# A nanobody on the helical face of a bacterial replication initiation protein

The starting design is a nanobody that rests all three CDRs, and a little of its framework, against a mostly helical surface of a bacterial replication initiation protein.

Target sequence: SSTYSIRMYELLQQFRSTGDRTIAIDDFRTMLAVEDKYQQFKDLNKMIIKPAIAELNEKSDLVVTVETIKKGRTVVALHFRFKEDKQIKMTI

Starting nanobody: EVQLVESGGGLVQPGGSLTLSCAASGSIFRIILMAWYRQAPGKKRELVAGILNIGRELYMDSVKGRFTISRDNAKNSVYLQMNSLRAEDTAVYYCAASFLGPSGMLIRYWGQGTLVTVSS

Folding the sequences together gives this model.
Amino acid sequence: SSTYSIRMYELLQQFRSTGDRTIAIDDFRTMLAVEDKYQQFKDLNKMIIKPAIAELNEKSDLVVTVETIKKGRTVVALHFRFKEDKQIKMTI
Amino acid sequence: EVQLVESGGGLVQPGGSLTLSCAASGSIFRIILMAWYRQAPGKKRELVAGILNIGRELYMDSVKGRFTISRDNAKNSVYLQMNSLRAEDTAVYYCAASFLGPSGMLIRYWGQGTLVTVSS
Repeated sequence: SSTYSIRMYELLQQFRSTGDRTIAIDDFRTMLAVEDKYQQFKDLNKMIIKPAIAELNEKSDLVVTVETIKKGRTVVALHFRFKEDKQIKMTI
Repeated sequence: EVQLVESGGGLVQPGGSLTLSCAASGSIFRIILMAWYRQAPGKKRELVAGILNIGRELYMDSVKGRFTISRDNAKNSVYLQMNSLRAEDTAVYYCAASFLGPSGMLIRYWGQGTLVTVSS
């Protein structure tokens, strides 16, 4: 859903000066208002994270990647990297 | 400071159309996106459509193909063209603008809302 893409866009733009940000999973859920959804990371990733990043890479001025940070087998944080793509407006 | 003024709400029949308008004024240089949200009684406010400062459009699934967001950069205005309206579209519609402050903190401004009622 584009709701999460817009919220992710707003989140990442706040750190545009550094181009990266590590966010704890619980904080990420709060920022996207999904504290009660997709309790397993696998589902959160499939239903929210991957689709939102794909839409931002397709439709926004950001090029975004994410890496998971684990403690044991548990994902505890996300490390976003992003930069402005000045050629995004060349849509033909 | 950013001020948002919505207009265009009203009563419309199912299947009908309305155009909502939102004019932004004030210190608008750092707006990164504008969006329409809606809230029906007893429900959470939800995103309807957004438009990035680069002109790209994003929509919630239930309105794709029926609603179109657009921007007039000369007037710093956004519009929501609503076609094929249904009773479930009844809500107060809010214009929102997302703005980066001097420290890079996100600030979201809201308009007062405009009521759209879809009824026979």

Numbering is sequential along each chain and follows no antibody scheme. In CDR1, Ile32 and Leu33 cover the target helix that carries Ile6, Tyr9, Glu10 and Gln13, while framework Leu47 meets its near end. CDR3 gathers around target Glu10 and Gln14, and CDR2 reaches across to target Glu55 through Lys59 and the loop beyond.

All the structures and outcomes described here are computed, and none comes from experiment. Each step makes one or two swaps in the parent sequence, meaning the best design up to that point, and is judged against it.

## CDR2 and the helix bearing target Tyr9 and Glu10

We begin with Leu52Met, at a CDR2 leucine that lies against target Tyr9 and Ser60. Where this swap is made, the binder's predicted affinity slips, so leucine stays. Methionine reaches the same partners, but binder Leu33 loses its contact with Tyr9. A more flexible chain may support the packing around that ring less well.

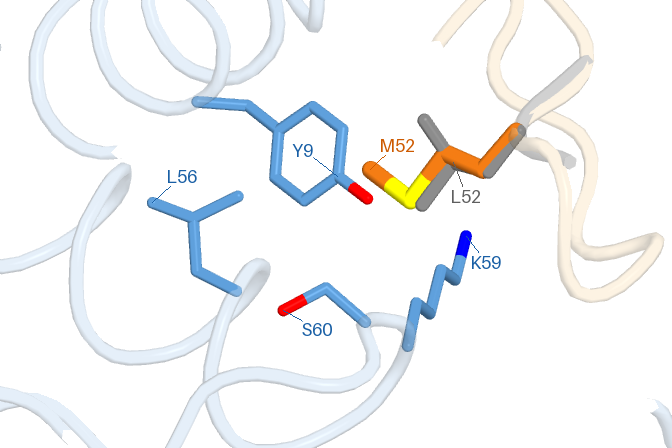
Leu52Met beside target Tyr9, Leu56, Lys59 and Ser60, with the old side chain in gray, the new one in orange and the target residues in blue. The close-ups each come from a single predicted structure, whose polar contacts are dashed; some don't hold up in repeat predictions, and the text doesn't count them.

Binder Tyr59 hydrogen-bonds through its backbone to target Ser2. If we introduce Tyr59Leu, we expect looser binding, and the swap is dropped. The variant cannot be placed reliably on the target. Leucine has the same backbone groups to offer, so the ring may matter indirectly, perhaps by steadying this end of CDR2.

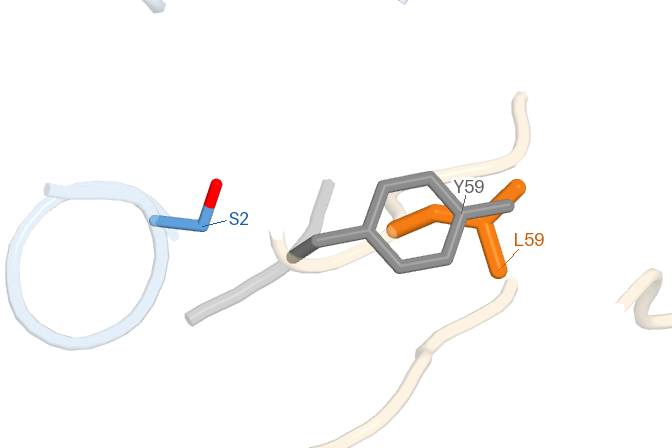
Tyr59Leu, shown with target Ser2.

Ser98Thr adds a methyl group to a CDR3 serine that sits against target Glu10 and hydrogen-bonds to it. This step is flagged as probably far looser than the parent sequence in the prediction, so serine stays. No dependable binding geometry emerges. Since threonine keeps the hydroxyl, the likely difficulty is a lack of room for its branch.

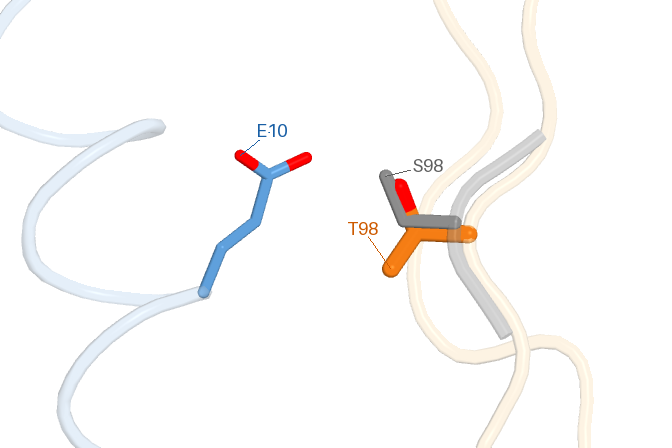
Ser98Thr near target Glu10, with the variant laid onto the parent's pose.

Leu52Phe puts an aromatic ring where the binder's leucine touches target Tyr9 and Ser60. The swap is a predicted improvement and enters the parent sequence. Phenylalanine keeps those partners and also reaches target Leu56 and Lys59. Nearby, the backbone of binder Glu57 gains a hydrogen bond to Lys59, while binder Tyr59 loses its bond to Ser2. The broad, rigid ring seems to fill the space between the target helices better than leucine or methionine.

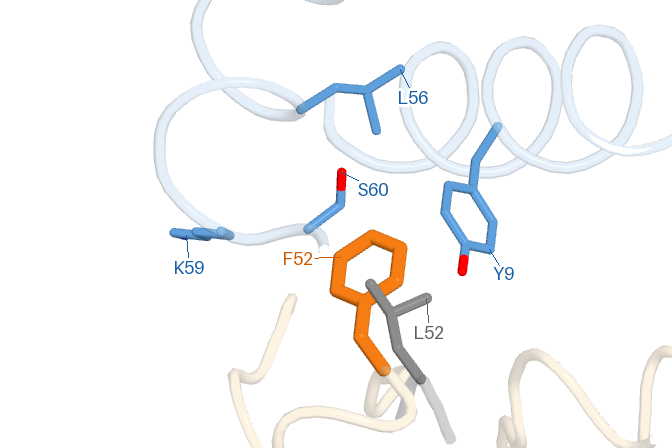
Leu52Phe among target Tyr9, Leu56, Lys59 and Ser60.

## CDR3 at target Gln14

Met105Arg changes a binder residue that only grazes target Gln14. When introduced, it improves modelled binding, and it is carried forward. Arginine makes the same glancing contact, so the interface offers no direct explanation. A charged side chain may simply suit this peripheral position better than a greasy one.

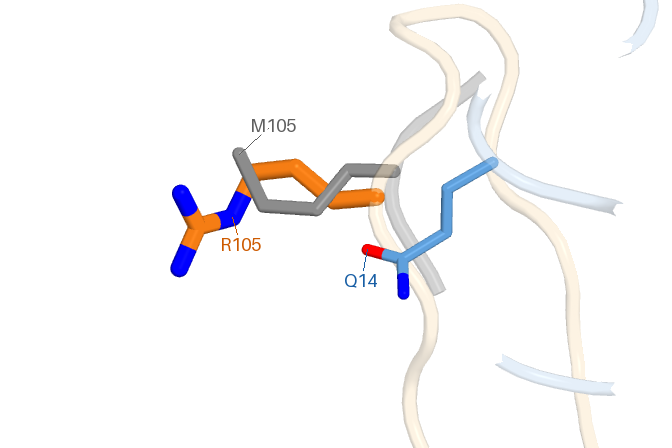
Met105Arg, shown with target Gln14.

Next door, binder Leu106 leans on target Glu10 and Gln14, and its backbone hydrogen-bonds to Gln14. Where Leu106Pro is made, predicted affinity falls steeply, and leucine is retained. Proline still touches both residues, but the hydrogen bond disappears and binder Leu100 comes away from Gln14. Proline lacks an amide hydrogen and restricts the backbone, and either feature could spoil the fit of this loop.

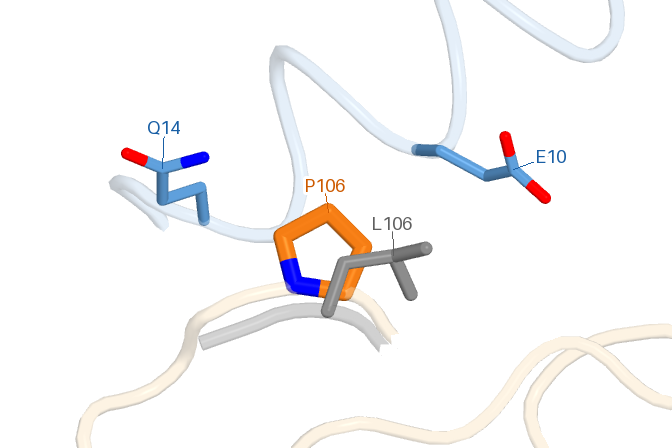
Leu106Pro beside target Glu10 and Gln14.

## The CDR2 edge and CDR1

In the current parent sequence, binder Tyr59 only brushes target Ser2. If we introduce Tyr59Ile, the prediction is looser binding, so tyrosine remains. Isoleucine makes no persistent target contact, and although binder Leu58 picks up target Lys59, binder Leu33 loses Tyr9. With leucine and isoleucine both falling short here, a structural role for the tyrosine looks plausible.

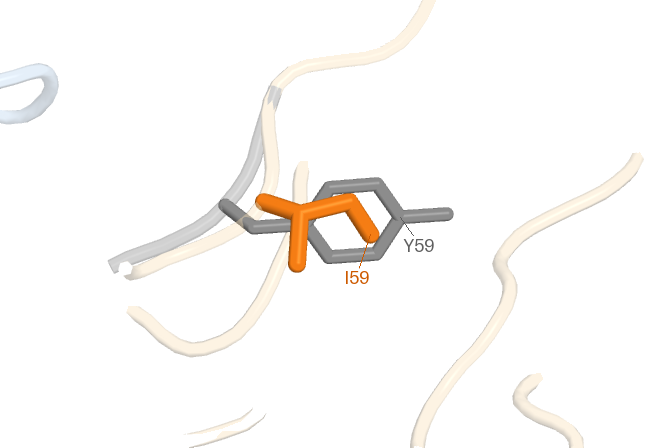
Tyr59Ile, with no target residue close enough to be drawn.

Ile32Tyr enlarges a CDR1 residue that rests on target Tyr9 and Gln13. Its computed binding comes out weaker than that of the parent sequence, and it is set aside. Tyrosine keeps both contacts, and new hydrogen bonds join binder Asn53 to target Asp61 and the binder's Gly104 backbone to target Arg16. In CDR3, however, Leu100 no longer packs against Gln13 or Gln14, nor Leu106 against Gln14. The larger ring may be nudging that loop off the helix.

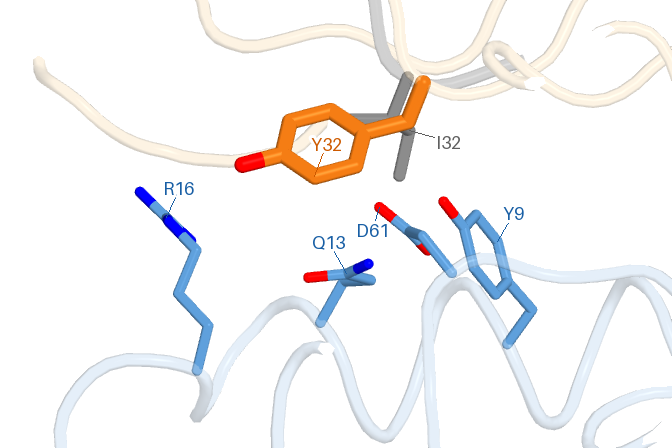
Ile32Tyr with target Tyr9, Gln13, Arg16 and Asp61.

The neighboring binder residue, Leu33, covers target Ile6 and Tyr9. Leu33Thr is predicted to be a major setback and is not kept. Threonine holds on to Tyr9 and adds a hydrogen bond to target Glu10, but no longer reaches Ile6. Binder Arg30 also comes close to the similarly charged target Arg16, and binder Leu58 loses target Glu55. The new polar bond appears to be poor compensation for the hydrophobic cover.

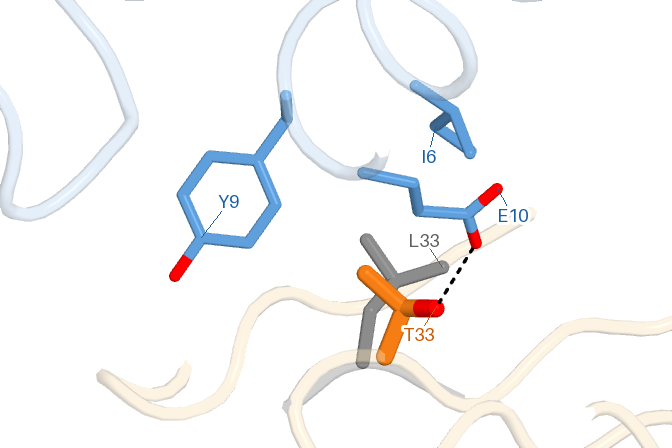
Leu33Thr beside target Ile6, Tyr9 and Glu10.

## Around target Lys59 and Tyr9

Arg56Leu and Glu57Asn come together in CDR2. Binder Arg56 hydrogen-bonds to the backbone of target Glu58 and lies along Lys59, which binder Glu57 scarcely meets. When introduced, the pair severely impairs predicted binding, and neither swap is kept. The variant has no trustworthy placement on the target. Losing the arginine's hydrogen bond is a reasonable suspect, but this step cannot separate the two swaps.

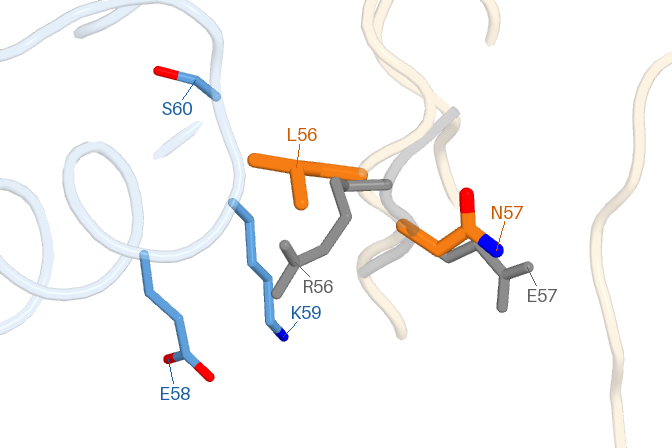
Arg56Leu and Glu57Asn near target Glu58, Lys59 and Ser60, with the variant laid onto the parent's pose.

Another pair, Glu57Ala and Leu58Ile, changes that same glutamate beside target Lys59 and the binder leucine that touches target Ser2, Ile6 and Glu55. Where both swaps are made, predicted affinity climbs, and both join the parent sequence. Ile58 keeps the leucine's partners and adds Lys59, Ala57 stays marginal, and binder Tyr59 regains its backbone hydrogen bond to Ser2. The pair may seat this stretch of CDR2 more snugly, though neither swap can be credited alone.

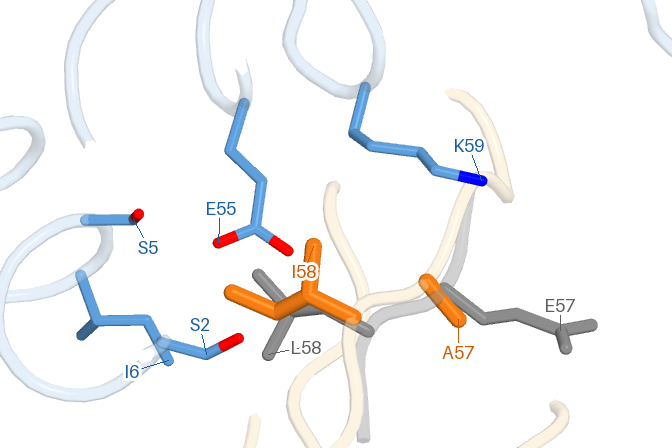
Glu57Ala and Leu58Ile with target Ser2, Ser5, Ile6, Glu55 and Lys59.

Ile32Asp places a charge where the binder's isoleucine meets target Tyr9 and Gln13. If we introduce it, we expect much looser binding, so isoleucine stays. The nanobody shifts on the target. Asp32 still touches Tyr9, adds a backbone hydrogen bond to it and forms a salt bridge with target Arg16, but it also sits near the target's acidic Asp61 and Glu84. Binder Arg30 pairs with those acids, and binder Asn53 bonds to Asp61.

Meanwhile CDR3 loses the Leu100 contacts with Gln13 and Gln14 and the Leu106 backbone bond to Gln14. As with tyrosine at this position, added polar contacts apparently fail to make up for a disturbed CDR3, and charge repulsion may add to the cost.

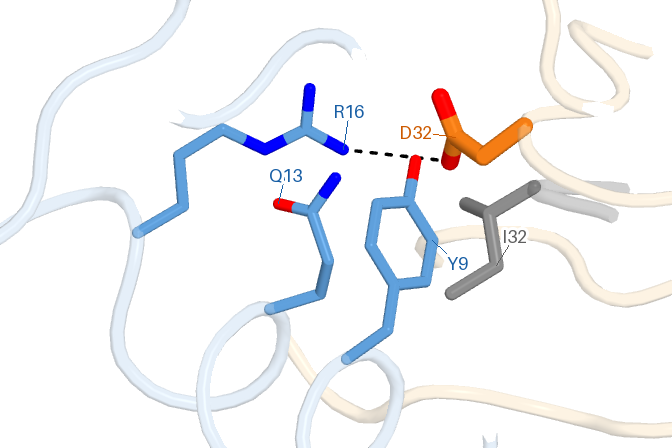
Ile32Asp beside target Tyr9, Gln13 and Arg16.

Ala57Val adds bulk at a binder position that hardly reaches target Lys59. The prediction flags it as probably looser than the parent sequence, and alanine is retained. Val57 actually gains a backbone hydrogen bond to Lys59, so the contacts do not account for the result.

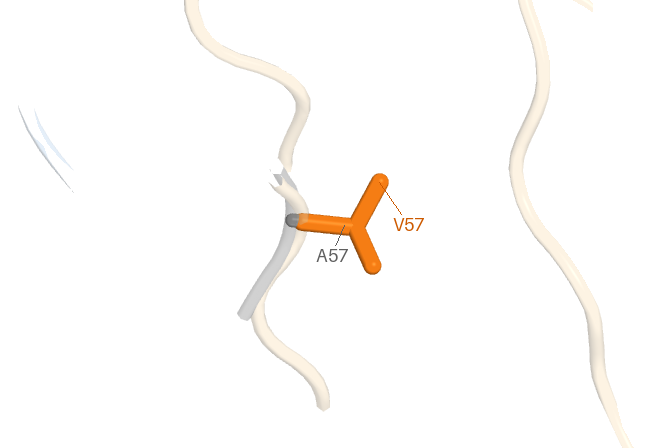
Ala57Val, with no target residue close enough to be drawn.

## CDR3 around target Glu10

Ser98Met replaces the small binder residue that touches and hydrogen-bonds to target Glu10. It is expected to be a large setback and is dropped. Methionine still touches Glu10 but loses the hydrogen bond. Binder Leu100 leaves Gln13 and Gln14, and Leu106 gains contact with Gln13 while losing its backbone bond to Gln14. Taken with the threonine variant, this suggests that position 98 needs both a hydroxyl and very little bulk.

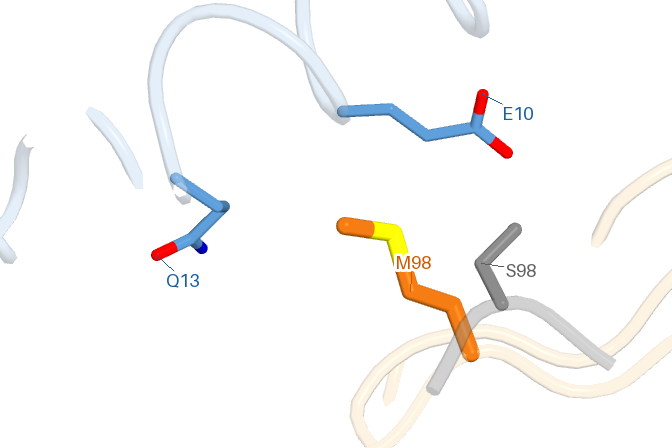
Ser98Met with target Glu10 and Gln13.

Binder Arg108 forms a salt bridge with target Glu10 while lying close to the positive charge of target Arg7. When introduced, Arg108Asp greatly impairs modelled binding, so arginine stays. No convincing bound arrangement is found. Reversing the charge presumably turns attraction to Glu10 into repulsion, outweighing any relief near Arg7.

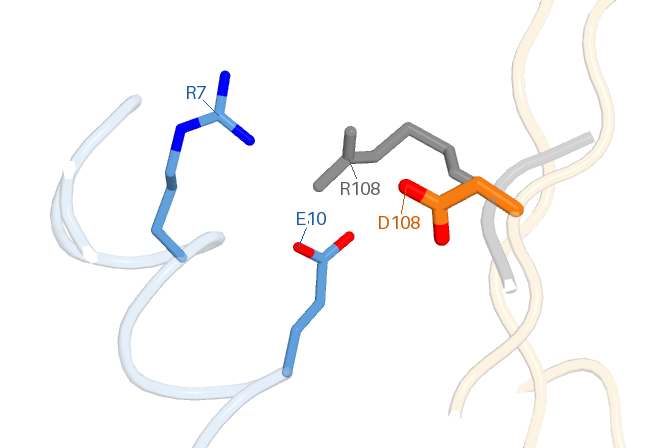
Arg108Asp near target Arg7 and Glu10, with the variant laid onto the parent's pose.

## The CDR2 and CDR3 flanks

Binder Ile58 lies among target Ser2, Ile6, Glu55 and Lys59. Where Ile58Gln is made, predicted affinity drops sharply, and the parent sequence stands. The variant's position is too uncertain to read contacts from. Leucine and isoleucine both fit here, so a polar amide is probably a poor match for Ile6 and the aliphatic stems of Glu55 and Lys59.

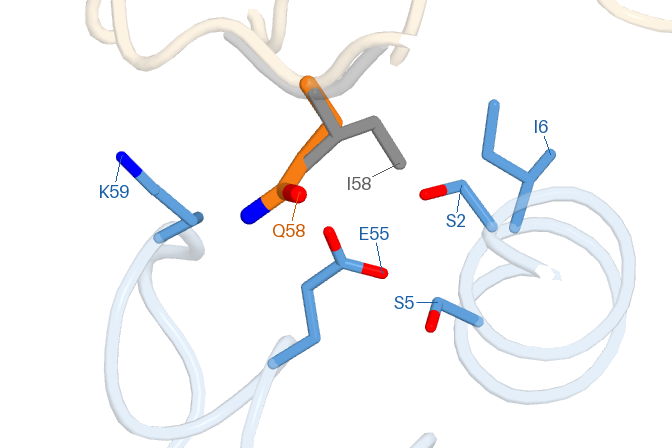
Ile58Gln among target Ser2, Ser5, Ile6, Glu55 and Lys59, with the variant laid onto the parent's pose.

In CDR3, Gly104 makes only faint contact with target Gln14. If we introduce Gly104Leu, the forecast is far looser binding, so glycine remains. The complex cannot be modelled with confidence. Glycine may permit a turn that leucine disfavors, or there may be no space for a side chain.

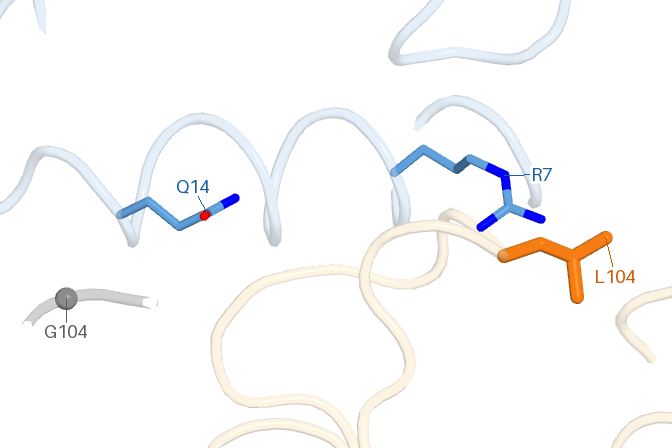
Gly104Leu near target Arg7 and Gln14, with the variant laid onto the parent's pose.

Phe52Trp and Leu100Phe enlarge two binder residues at once. Phe52 sits among target Tyr9, Leu56, Lys59 and Ser60, and Leu100 now lies against target Gln13, Gln14 and Arg16. The pair is flagged as much looser in predicted binding than the parent sequence and is not carried forward. The nanobody moves, with Trp52 keeping the same partners and Phe100 losing Gln14. Packing is also lost between binder Ile32 and target Gln13, binder Ile54 and target Ser60, and binder Ser98 and target Glu10. The added bulk may prop the surfaces apart, but we cannot tell how much each swap contributes.

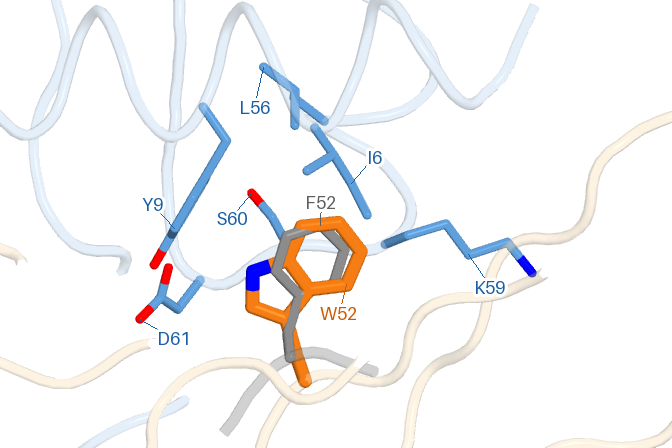
Phe52Trp with target Ile6, Tyr9, Leu56, Lys59, Ser60 and Asp61.

## The interface as a whole

The best design in the series carries Leu52Phe, Glu57Ala, Leu58Ile and Met105Arg. Its predicted binding is far better than that of the start, and its interface is modelled with confidence.

Final nanobody: EVQLVESGGGLVQPGGSLTLSCAASGSIFRIILMAWYRQAPGKKRELVAGIFNIGRAIYMDSVKGRFTISRDNAKNSVYLQMNSLRAEDTAVYYCAASFLGPSGRLIRYWGQGTLVTVSS

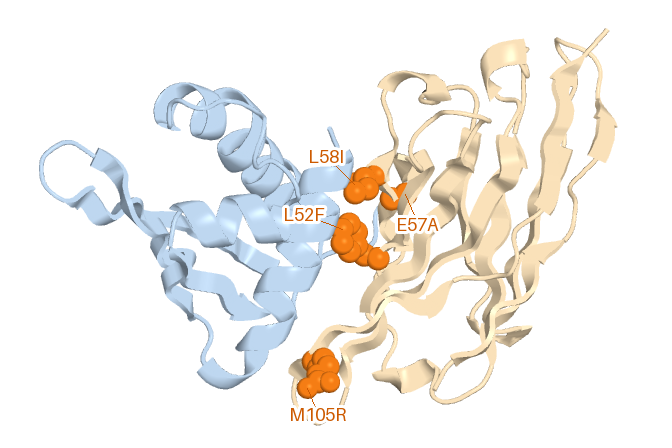
The whole final complex, with the target in pale blue, the binder in pale orange and the side chains that differ from the start as orange spheres.

Against this target, the predictions favor well-fitted hydrophobic cover over Ile6, Tyr9 and the neighboring helix. On the binder, that means isoleucine at 32, leucine at 33, phenylalanine at 52 and a branched aliphatic residue at 58, with isoleucine alongside Ala57 the best combination tried. They also favor keeping Arg56, which bonds to the target backbone but was changed only in a pair, and Tyr59. Binder Leu47 and Ile54 add packing but were never varied.

Around target Glu10 and Gln14, the preference is for a small hydroxyl at binder position 98, a positive charge at 108, and leucines at 100 and 106, with the backbone of 106 free to hydrogen-bond. Glycine at 104 and arginine at 105 are favored despite making little contact.

The predictions argue against polar residues in the hydrophobic patch, an acid facing Glu10, proline at 106 and extra bulk at 32, 57, 98 or 104. They also give little reason to accept a new hydrogen bond or salt bridge when it comes at the expense of CDR3's hold on target Gln13 and Gln14.